The target is a DUF503 domain-containing protein from a Chloroflexota bacterium, a family named only as a domain of unknown function. The binder is a 94-residue helical minibinder, and the question is what makes one version of it better than another against this surface. Every structure and every verdict on binding here comes from computation, not from measurement, and whether any of these designs really binds is unknown.

Target sequence: MPIGVLTLHLHLDWSTSLKDKRRAIRPLIQRLQREFNISVAEMDYLDDPRQALIACAHISNDANHTHRTLTKVARWVETHWGDGYIADERIELL

Starting binder sequence: MSPEEVFEKYAEFLEEKAAKGEMPTPEELRELIESGGLNIKELEKLLNLALGALKAMANAGVSENDYYYKVMENFIAAIVIVLLKQIIEERKSQ

Here is the predicted structure of the unmutated complex.
């Protein structure tokens, strides 16, 4: 059973407080979970207002489908999230 | 709690949602898993139990579009996210 994890390292260079970051990151996480029916959470840099590491998990019976879904998630973030940018992205199949 | 008890709570929660015609959200599934207070080894066991259940559904001919099949996929994704969070947290406490 293919399990895929997309990791996104996000930068919010404008953000000067954890409150600023939360206002940008929380809606992003909620939107991704609804749009793609995936589980998403912040993994690291919790104390840093200018960056976040988020992980998205997707399971299916087809590794290519999982990879395509996670690729779509990354491109969706790139085109629809206006509060920052992706500094690094990685897809792993478990 | 034990991984088996968390899995039983999942089954109970799922039946409540199904009776209302609702789909569990990623947040609800992660909160249920986290409520069990499982360590990394126990989360790995929970993951294996859920993967086994999904495989049993597939072997019995349950469609991947079936409600119970899709919720199990979402549960597995949530377990992966909780497991990754806990692995990262343990690295920070060392």
């Amino acid at each position: 059973m293919p399990i895929g994890v997309l990791t996104l390292h996000l930068h919010l260079d404008w953000s000067t407080s954890l409150k600023d970051k939360r206002r940008a990151i929380r809606p992003l996480i909620q939107r991704l979970q609804r749009e793609f029916n995936i589980s998403v959470a912040e993994m690291d840099y919790l104390d840093d207002p200018r960056q976040a590491l988020i992980a998205c998990a997707h399971i299916s019976n087809d590794a290519n489908h999982t990879h395509r879904t996670l690729t779509k998630v990354a491109r969706w973030v790139e085109t629809h999230w206006g509060d920052g940018y992706i500094a690094d992205e990685r897809i792993e199949l478990l | 709690m034990s991984p088996e008890e968390v899995f039983e709570k999942y089954a109970e929660f799922l039946e409540e949602k199904a009776a209302k015609g609702e789909m569990p959200t990623p947040e609800e599934l992660r909160e249920l898993i986290e409520s069990g207070g499982l360590n990394i080894k126990e989360l790995e066991k929970l993951l294996n139990l859920a993967l086994g259940a999904l495989k049993a559904m597939a072997n019995a001919g349950v469609s991947e579009n079936d409600y119970y099949y899709k919720v199990m996929e979402n549960f597995i994704a949530a377990i992966v996210i909780v497991l990754l969070k806990q692995i990262i947290e343990e690295r920070k406490s060392q």

The site on the target is a mixed one. Its middle is a sheet surface, with Ile3 and Val5 on one strand, Ser39 to Asp44 on another, and Ala55, Cys56, Ala57 and Ile59 on a third. Around this lie more polar parts: Gln33 on a helix, the loop residues Asn37 and Ile38, and Ser60 and Asn61. Met1 adds a greasy end.

The starting binder covers the sheet with helix 4, where Ile81 and Leu84 sit among the target's strands, Ala77 and Val80 lie on Ala57, and Lys92 forms a salt bridge with Asp44. Helix 3 places Leu51 and Leu54 against Met1. Helix 2 brings Pro26, Glu27 and Arg30 to the polar edge around Gln33 and Ser39. This design is the first baseline, and a variant replaces it only when its predicted binding is better.

The first variant carries p.Glu27Gln and p.Arg30His, both on helix 2. In the baseline, Glu27 hydrogen-bonds to the target's Gln33, while Arg30 hydrogen-bonds to Gln33, Ser39 and the backbone of Val40. The modelled interaction is essentially unchanged, and the baseline stays. Gln27 now only comes near Gln33, and His30 keeps Ser39 but loses the bonds to Gln33 and the Val40 backbone. The imidazole ring does lie against Ser39 and Val40, which may offset part of that loss.

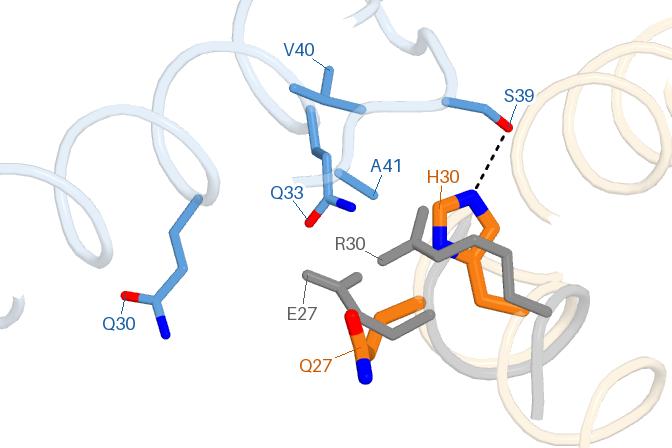
The edits p.Arg30His and p.Glu27Gln near target residues Gln33, Ser39 and Val40, with the old side chains in gray, the new ones in orange and the target in blue. Dashes in these pictures mark polar contacts in a single prediction; some don't hold up in repeat predictions, and the text doesn't count them.

The next variant pairs p.Arg30Gln with p.Glu73Gln. Arg30 has the three hydrogen bonds just described; Glu73, on helix 4, rests against the target's Ile59. Together the edits bring a predicted gain, and this variant becomes the baseline. Gln30 keeps its bond to the Val40 backbone and touches Ser39, and Gln73 still lies on Ile59. One plausible reason is that Gln30 holds the strand edge without burying a full charge, but the two edits are not separated.

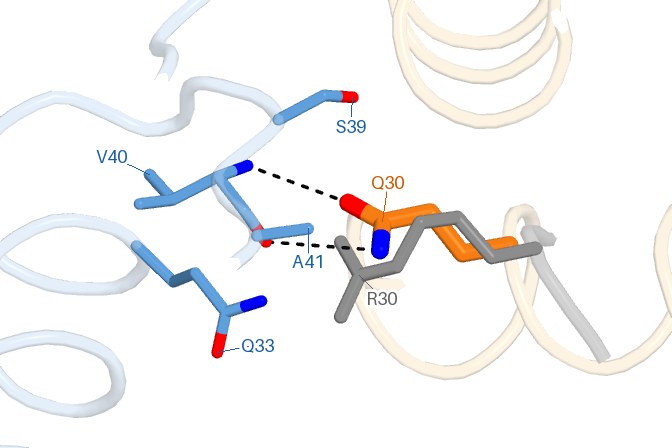
The edit p.Arg30Gln beside target residues Gln33, Ser39, Val40 and Ala41.

Two helix 4 positions change in the following variant, p.Tyr69Glu and p.Ala77Leu. Tyr69 hydrogen-bonds to the target's Asn61 and lies against it, and Ala77 is a small residue seated on Ala57. This variant is predicted to be strongly harmful, so the baseline is kept. Glu69 has no lasting contact with the target. Leu77 reaches Ser39, Ala57, His58 and Ile59, yet this wider contact does not rescue the design; the larger side chain probably crowds a close helix-to-sheet fit. How the harm divides between the edits is unknown.

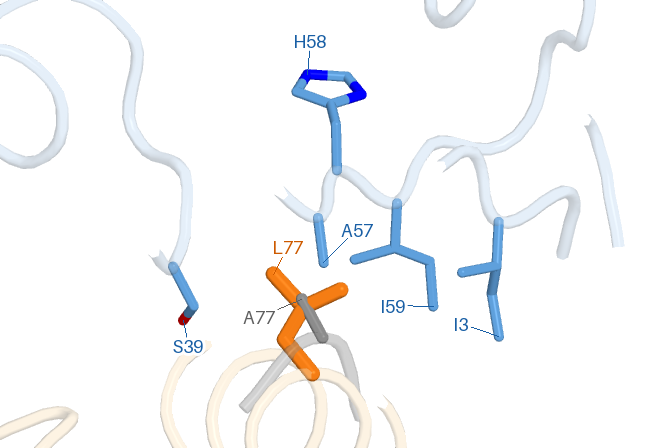
The edit p.Ala77Leu against target residues Ile3, Ser39, Ala57, His58 and Ile59.

Another variant combines p.Leu51Tyr on helix 3 with p.Lys85Asn on helix 4. Leu51 lies only loosely near Met1 and Ile3, whereas Lys85 stretches over Ala41 and Met43. The modelled interaction gets much weaker, and the edits are dropped. Tyr51 in fact gains a hydrogen bond to the backbone of Met1 and contacts with Ile3 and Ile59, while Asn85 touches Met43 alone. The shorter Asn probably covers the strand less well than Lys, though Tyr51 may share the blame.

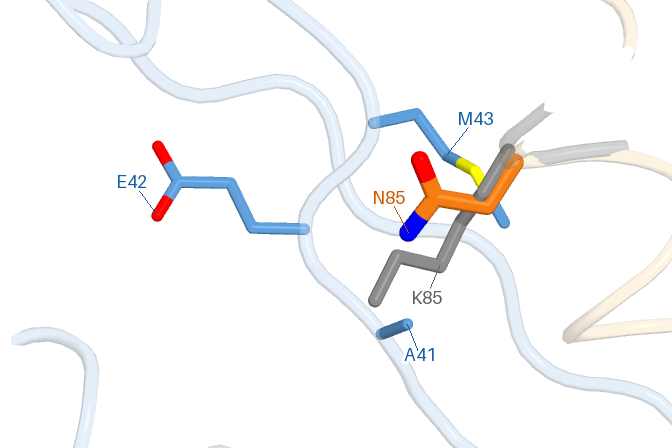
The edit p.Lys85Asn near target residues Ala41, Glu42 and Met43.

In the next variant, p.Gln30Glu is joined by p.Asn74Ser. Gln30 touches Ser39 and bonds to the Val40 backbone; Asn74, on helix 4, sits at the fringe of Asn37 and Ser39. The pair is expected to reduce affinity, and the baseline does not move. Glu30 keeps the Val40 backbone bond but no longer rests on Ser39, and Ser74 is as marginal as Asn74 was. The added negative charge may suit this spot less than a neutral amide, but the pairing leaves that open.

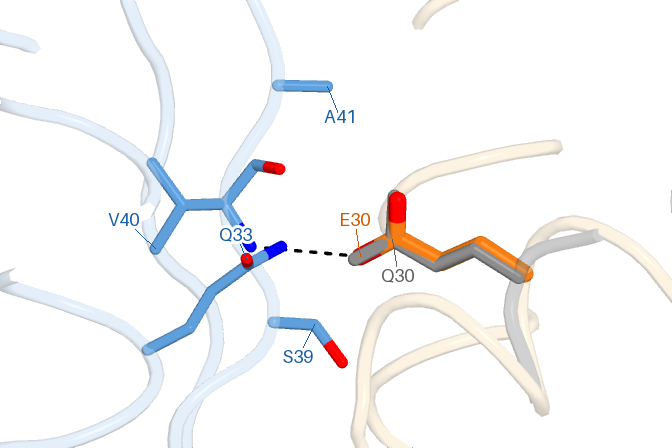
The edit p.Gln30Glu beside target residues Gln33, Ser39, Val40 and Ala41.

A single edit follows, p.Glu27Asp on helix 2. Glu27 in this baseline is only a loose neighbor of the target's Gln33. The change is predicted to be harmless but of no benefit, so Glu27 remains. Asp27 is equally loose, and since it keeps the negative charge and is merely shorter, little is altered.

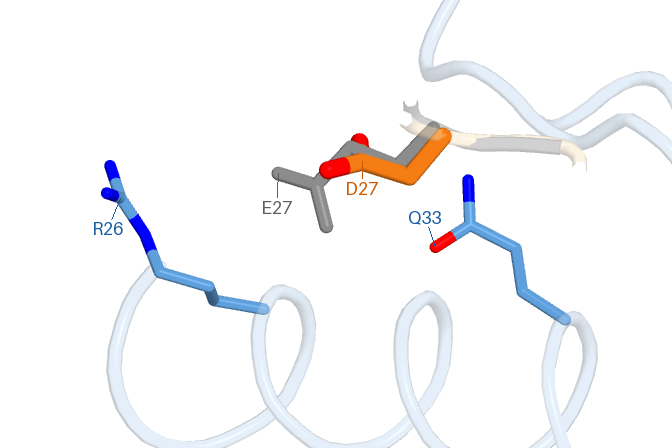
The edit p.Glu27Asp near target residues Arg26 and Gln33.

The variant after this carries p.Pro26Asn and p.Gln73Glu. Pro26, early in helix 2, lies against Asn37 and Ile38 of the target loop but makes no hydrogen bond there, and Gln73 rests on Ile59. The modelled interaction gets stronger, and both edits enter the baseline. Asn26 bonds to Asn37 and to the backbone of Ile38 while also touching Gln33 and Ser39; Glu73 sits on Ile59 as Gln73 did. The likely source is the polar amide at position 26, which can bond with a polar loop, although the pair was not split.

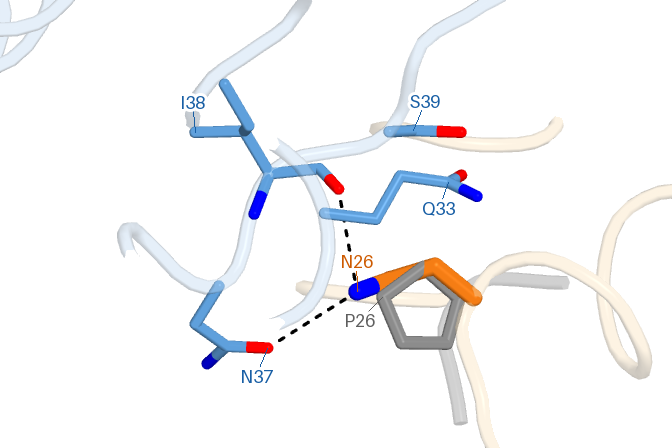
The edit p.Pro26Asn at target residues Gln33, Asn37, Ile38 and Ser39.

Next, two helix 4 residues are trimmed together, p.Ile81Val and p.Leu84Val. Ile81 touches seven target residues, from Ser39 through Met43 and across Ala55, Cys56 and Ala57, and Leu84 lies on Val5 and Met43. A large predicted loss follows, and the baseline keeps Ile81 and Leu84. Val81 no longer reaches Val40, Ala55 or Cys56, and Val84 no longer reaches Val5. Smaller side chains bury less greasy surface, which fits the result for the pair.

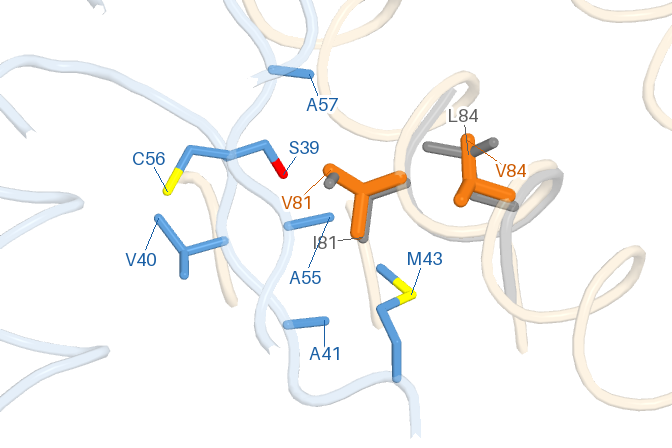
The edits p.Ile81Val and p.Leu84Val over target residues Ser39, Val40, Ala41, Met43, Ala55, Cys56 and Ala57.

The edit p.Asn74His is made alone. Asn74 now hydrogen-bonds to Asn37 in the target loop. The larger residue is predicted to be harmful, and Asn74 stays. His74 also bonds to Asn37, so the direct contact survives, but the neighboring Asn26 loses its own bond to Asn37 and its contact with Ile38. The bulkier ring may fit less easily beside this loop, though the contacts do not settle the matter.

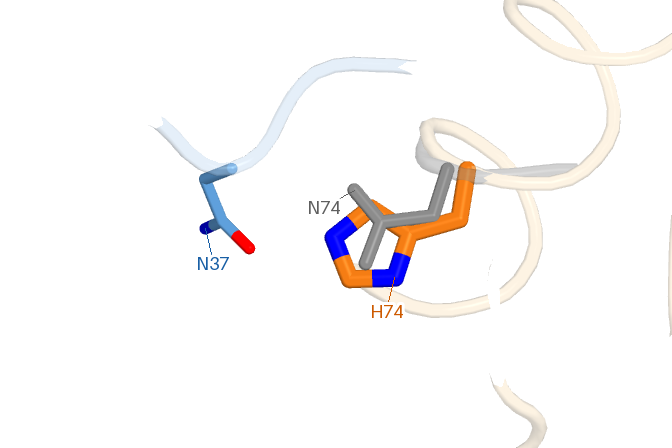
The edit p.Asn74His beside target residue Asn37.

A further variant on helix 4 holds p.Ile76Thr and p.Lys85Met. Ile76 covers Ile59, and Lys85 lies along Met43. Affinity is expected to fall, and neither edit is carried forward. Both new residues touch the same partners as before, while Gln30 of the binder loses a hydrogen bond to Gln33. Thr is smaller and more polar than Ile, so it probably pairs less well with Ile59; the part played by Met85 cannot be told.

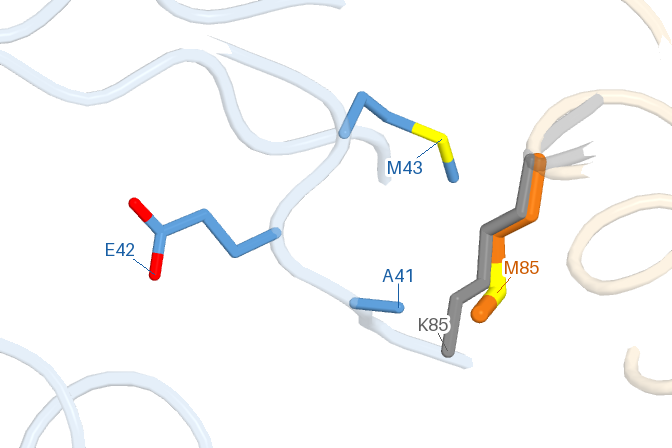
The edit p.Lys85Met near target residues Ala41, Glu42 and Met43.

The edit p.Glu27Asp is made again, now in a baseline with Asn26 next to it. Glu27 lies loosely near the target's Gln30 and Gln33. Once more there is no appreciable predicted change, and Glu27 is retained. This time Asp27 does hydrogen-bond to Gln33, while Asn26 lets go of Asn37 and Ile38. The gain and the losses may roughly cancel.

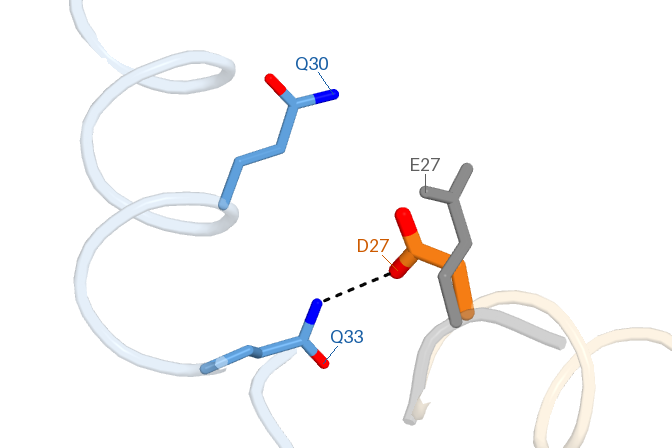
The edit p.Glu27Asp, with Asn26 alongside, near target residues Gln30 and Gln33.

On helix 3, p.Leu54Arg is tested by itself. Leu54 lies against Met1 at the greasy end of the site. This edit is predicted to be severely harmful, and Leu54 stays in the baseline. Arg54 still touches Met1 and adds hydrogen bonds to Asn61 and the backbone of Ser60, so a count of polar contacts would mislead here. The cost probably comes from placing a charged side chain where a greasy one was packed.

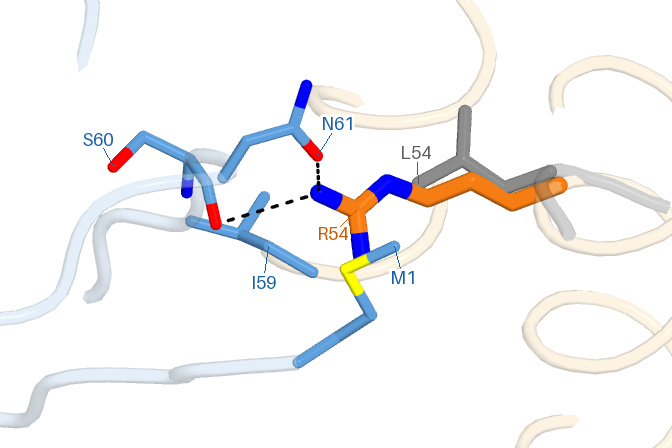
The edit p.Leu54Arg near target residues Met1, Ile59, Ser60 and Asn61.

The same position changes again in a variant with p.Leu54Phe and p.Val80Ile. Leu54 touches Met1, and Val80, on helix 4, bridges Ile3 and Ala57. The outcome is a predicted loss, and the baseline is unchanged. Phe54 keeps Met1, but Ile80 holds only Ala57 and gives up Ile3. Both new side chains are greasy yet larger, so crowding is a fair guess, with no way to say which one matters more.

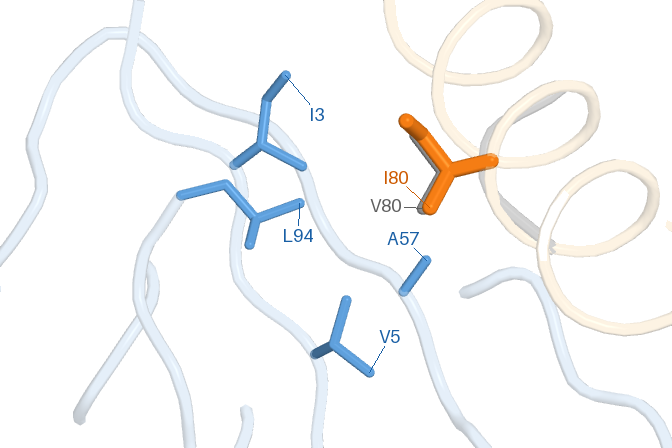
The edit p.Val80Ile near target residues Ile3, Val5, Ala57 and Leu94.

Position 26 returns with p.Asn26Phe, accompanied by p.Lys55Glu on helix 3. Asn26 bonds to Asn37 and the Ile38 backbone and touches Gln33 and Ser39, while Lys55 has no steady contact with the target. The modelled interaction gets weaker, and Asn26 and Lys55 remain. Phe26 lies over Gln33, Asn37, Ile38 and Ser39 but forms no hydrogen bonds, and Glu55 is as remote as Lys55. An aromatic ring cannot replace the amide's polar bonds, which probably counts against it, though the second edit clouds the comparison.

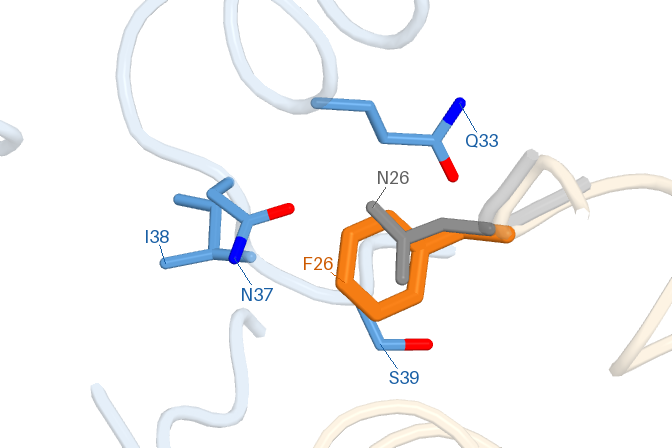
The edit p.Asn26Phe over target residues Gln33, Asn37, Ile38 and Ser39.

Now p.Asn26Asp is made alone, exchanging the neutral amide, with the contacts just given, for a carboxylate of similar size. It is expected to enhance affinity, and Asp26 joins the baseline. The contacts shift: Asp26 bonds to Gln33, Ser39 and the backbone of Val40, and leaves Asn37 and Ile38. The binder's Gln30 loses its bond to Gln33. A charged carboxylate can form strong hydrogen bonds, which may explain the gain at this polar edge.

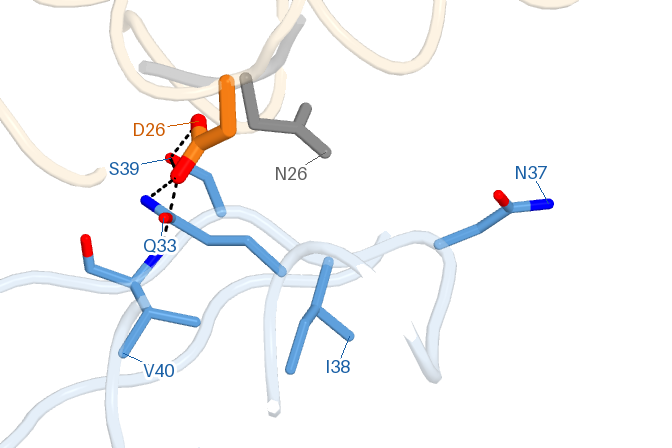
The edit p.Asn26Asp among target residues Gln33, Asn37, Ile38, Ser39 and Val40.

With Asp26 in place, p.Glu27Asp is tried beside it. Glu27 is again just a loose neighbor of Gln33. The prediction does not shift noticeably, and the baseline keeps Glu27. Asp27 forms a hydrogen bond to Gln33, but Asp26 already bonds to that residue, so the extra bond may add little.

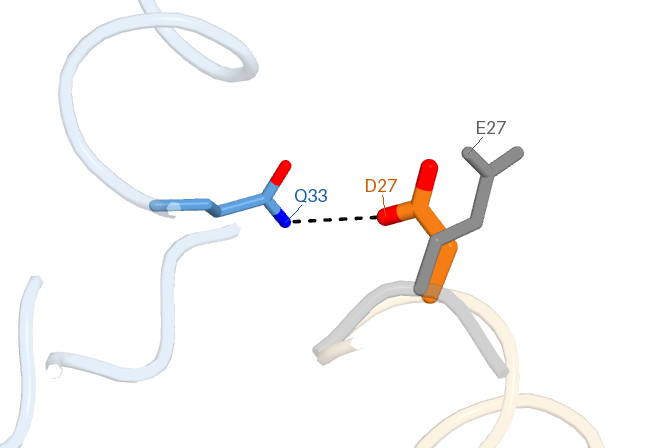
The edit p.Glu27Asp, with Asp26 alongside, near target residue Gln33.

The best design overall is therefore the one with Asp26, Gln30 and Glu73. It differs from the starting binder only by p.Pro26Asp, reached by way of Asn, and p.Arg30Gln, because position 73 has gone to Gln and back. Its predicted advantage over the start is large, and its modelled interface is confident.

Final binder sequence: MSPEEVFEKYAEFLEEKAAKGEMPTDEELQELIESGGLNIKELEKLLNLALGALKAMANAGVSENDYYYKVMENFIAAIVIVLLKQIIEERKSQ

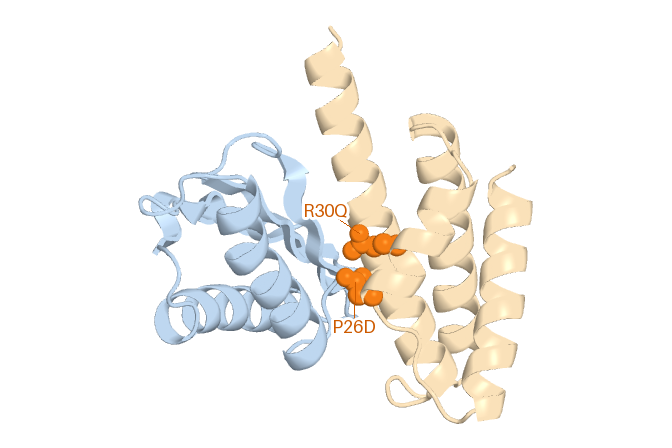
The whole final complex, with the target in pale blue, the binder in pale orange and the side chains that differ from the start as orange spheres.

Taken together, the predictions favor a binder that treats this target as a greasy sheet with a polar rim. Over the sheet, helix 4 needs side chains of the right size. Ile81 and Leu84 should stay full-sized, since trimming both is costly. Ala77 and Val80 seem best left small, although each was enlarged only alongside another edit. Ile76 probably suits Ile59 better than a polar residue does, and Lys85 is best kept, as both of its replacements came in weaker pairs. At Met1, Leu54 should remain greasy: Arg is clearly unfavorable there even with new hydrogen bonds, and Phe offers no evident advantage.

At the rim, position 26 wants a compact side chain that can hydrogen-bond, with Asp preferred to Asn, and Pro and Phe seemingly less suitable. Position 30 appears to favor neutral Gln over Arg or Glu, while position 27 tolerates Asp or Glu equally. Asn74 is better than His and perhaps better than Ser. Position 73 accepts Glu or Gln without a clear preference, and the salt bridge from Lys92 to Asp44 is untested but worth keeping. Above all, added contacts are a poor guide by themselves: what the predictions favor is chemistry and size matched to each patch.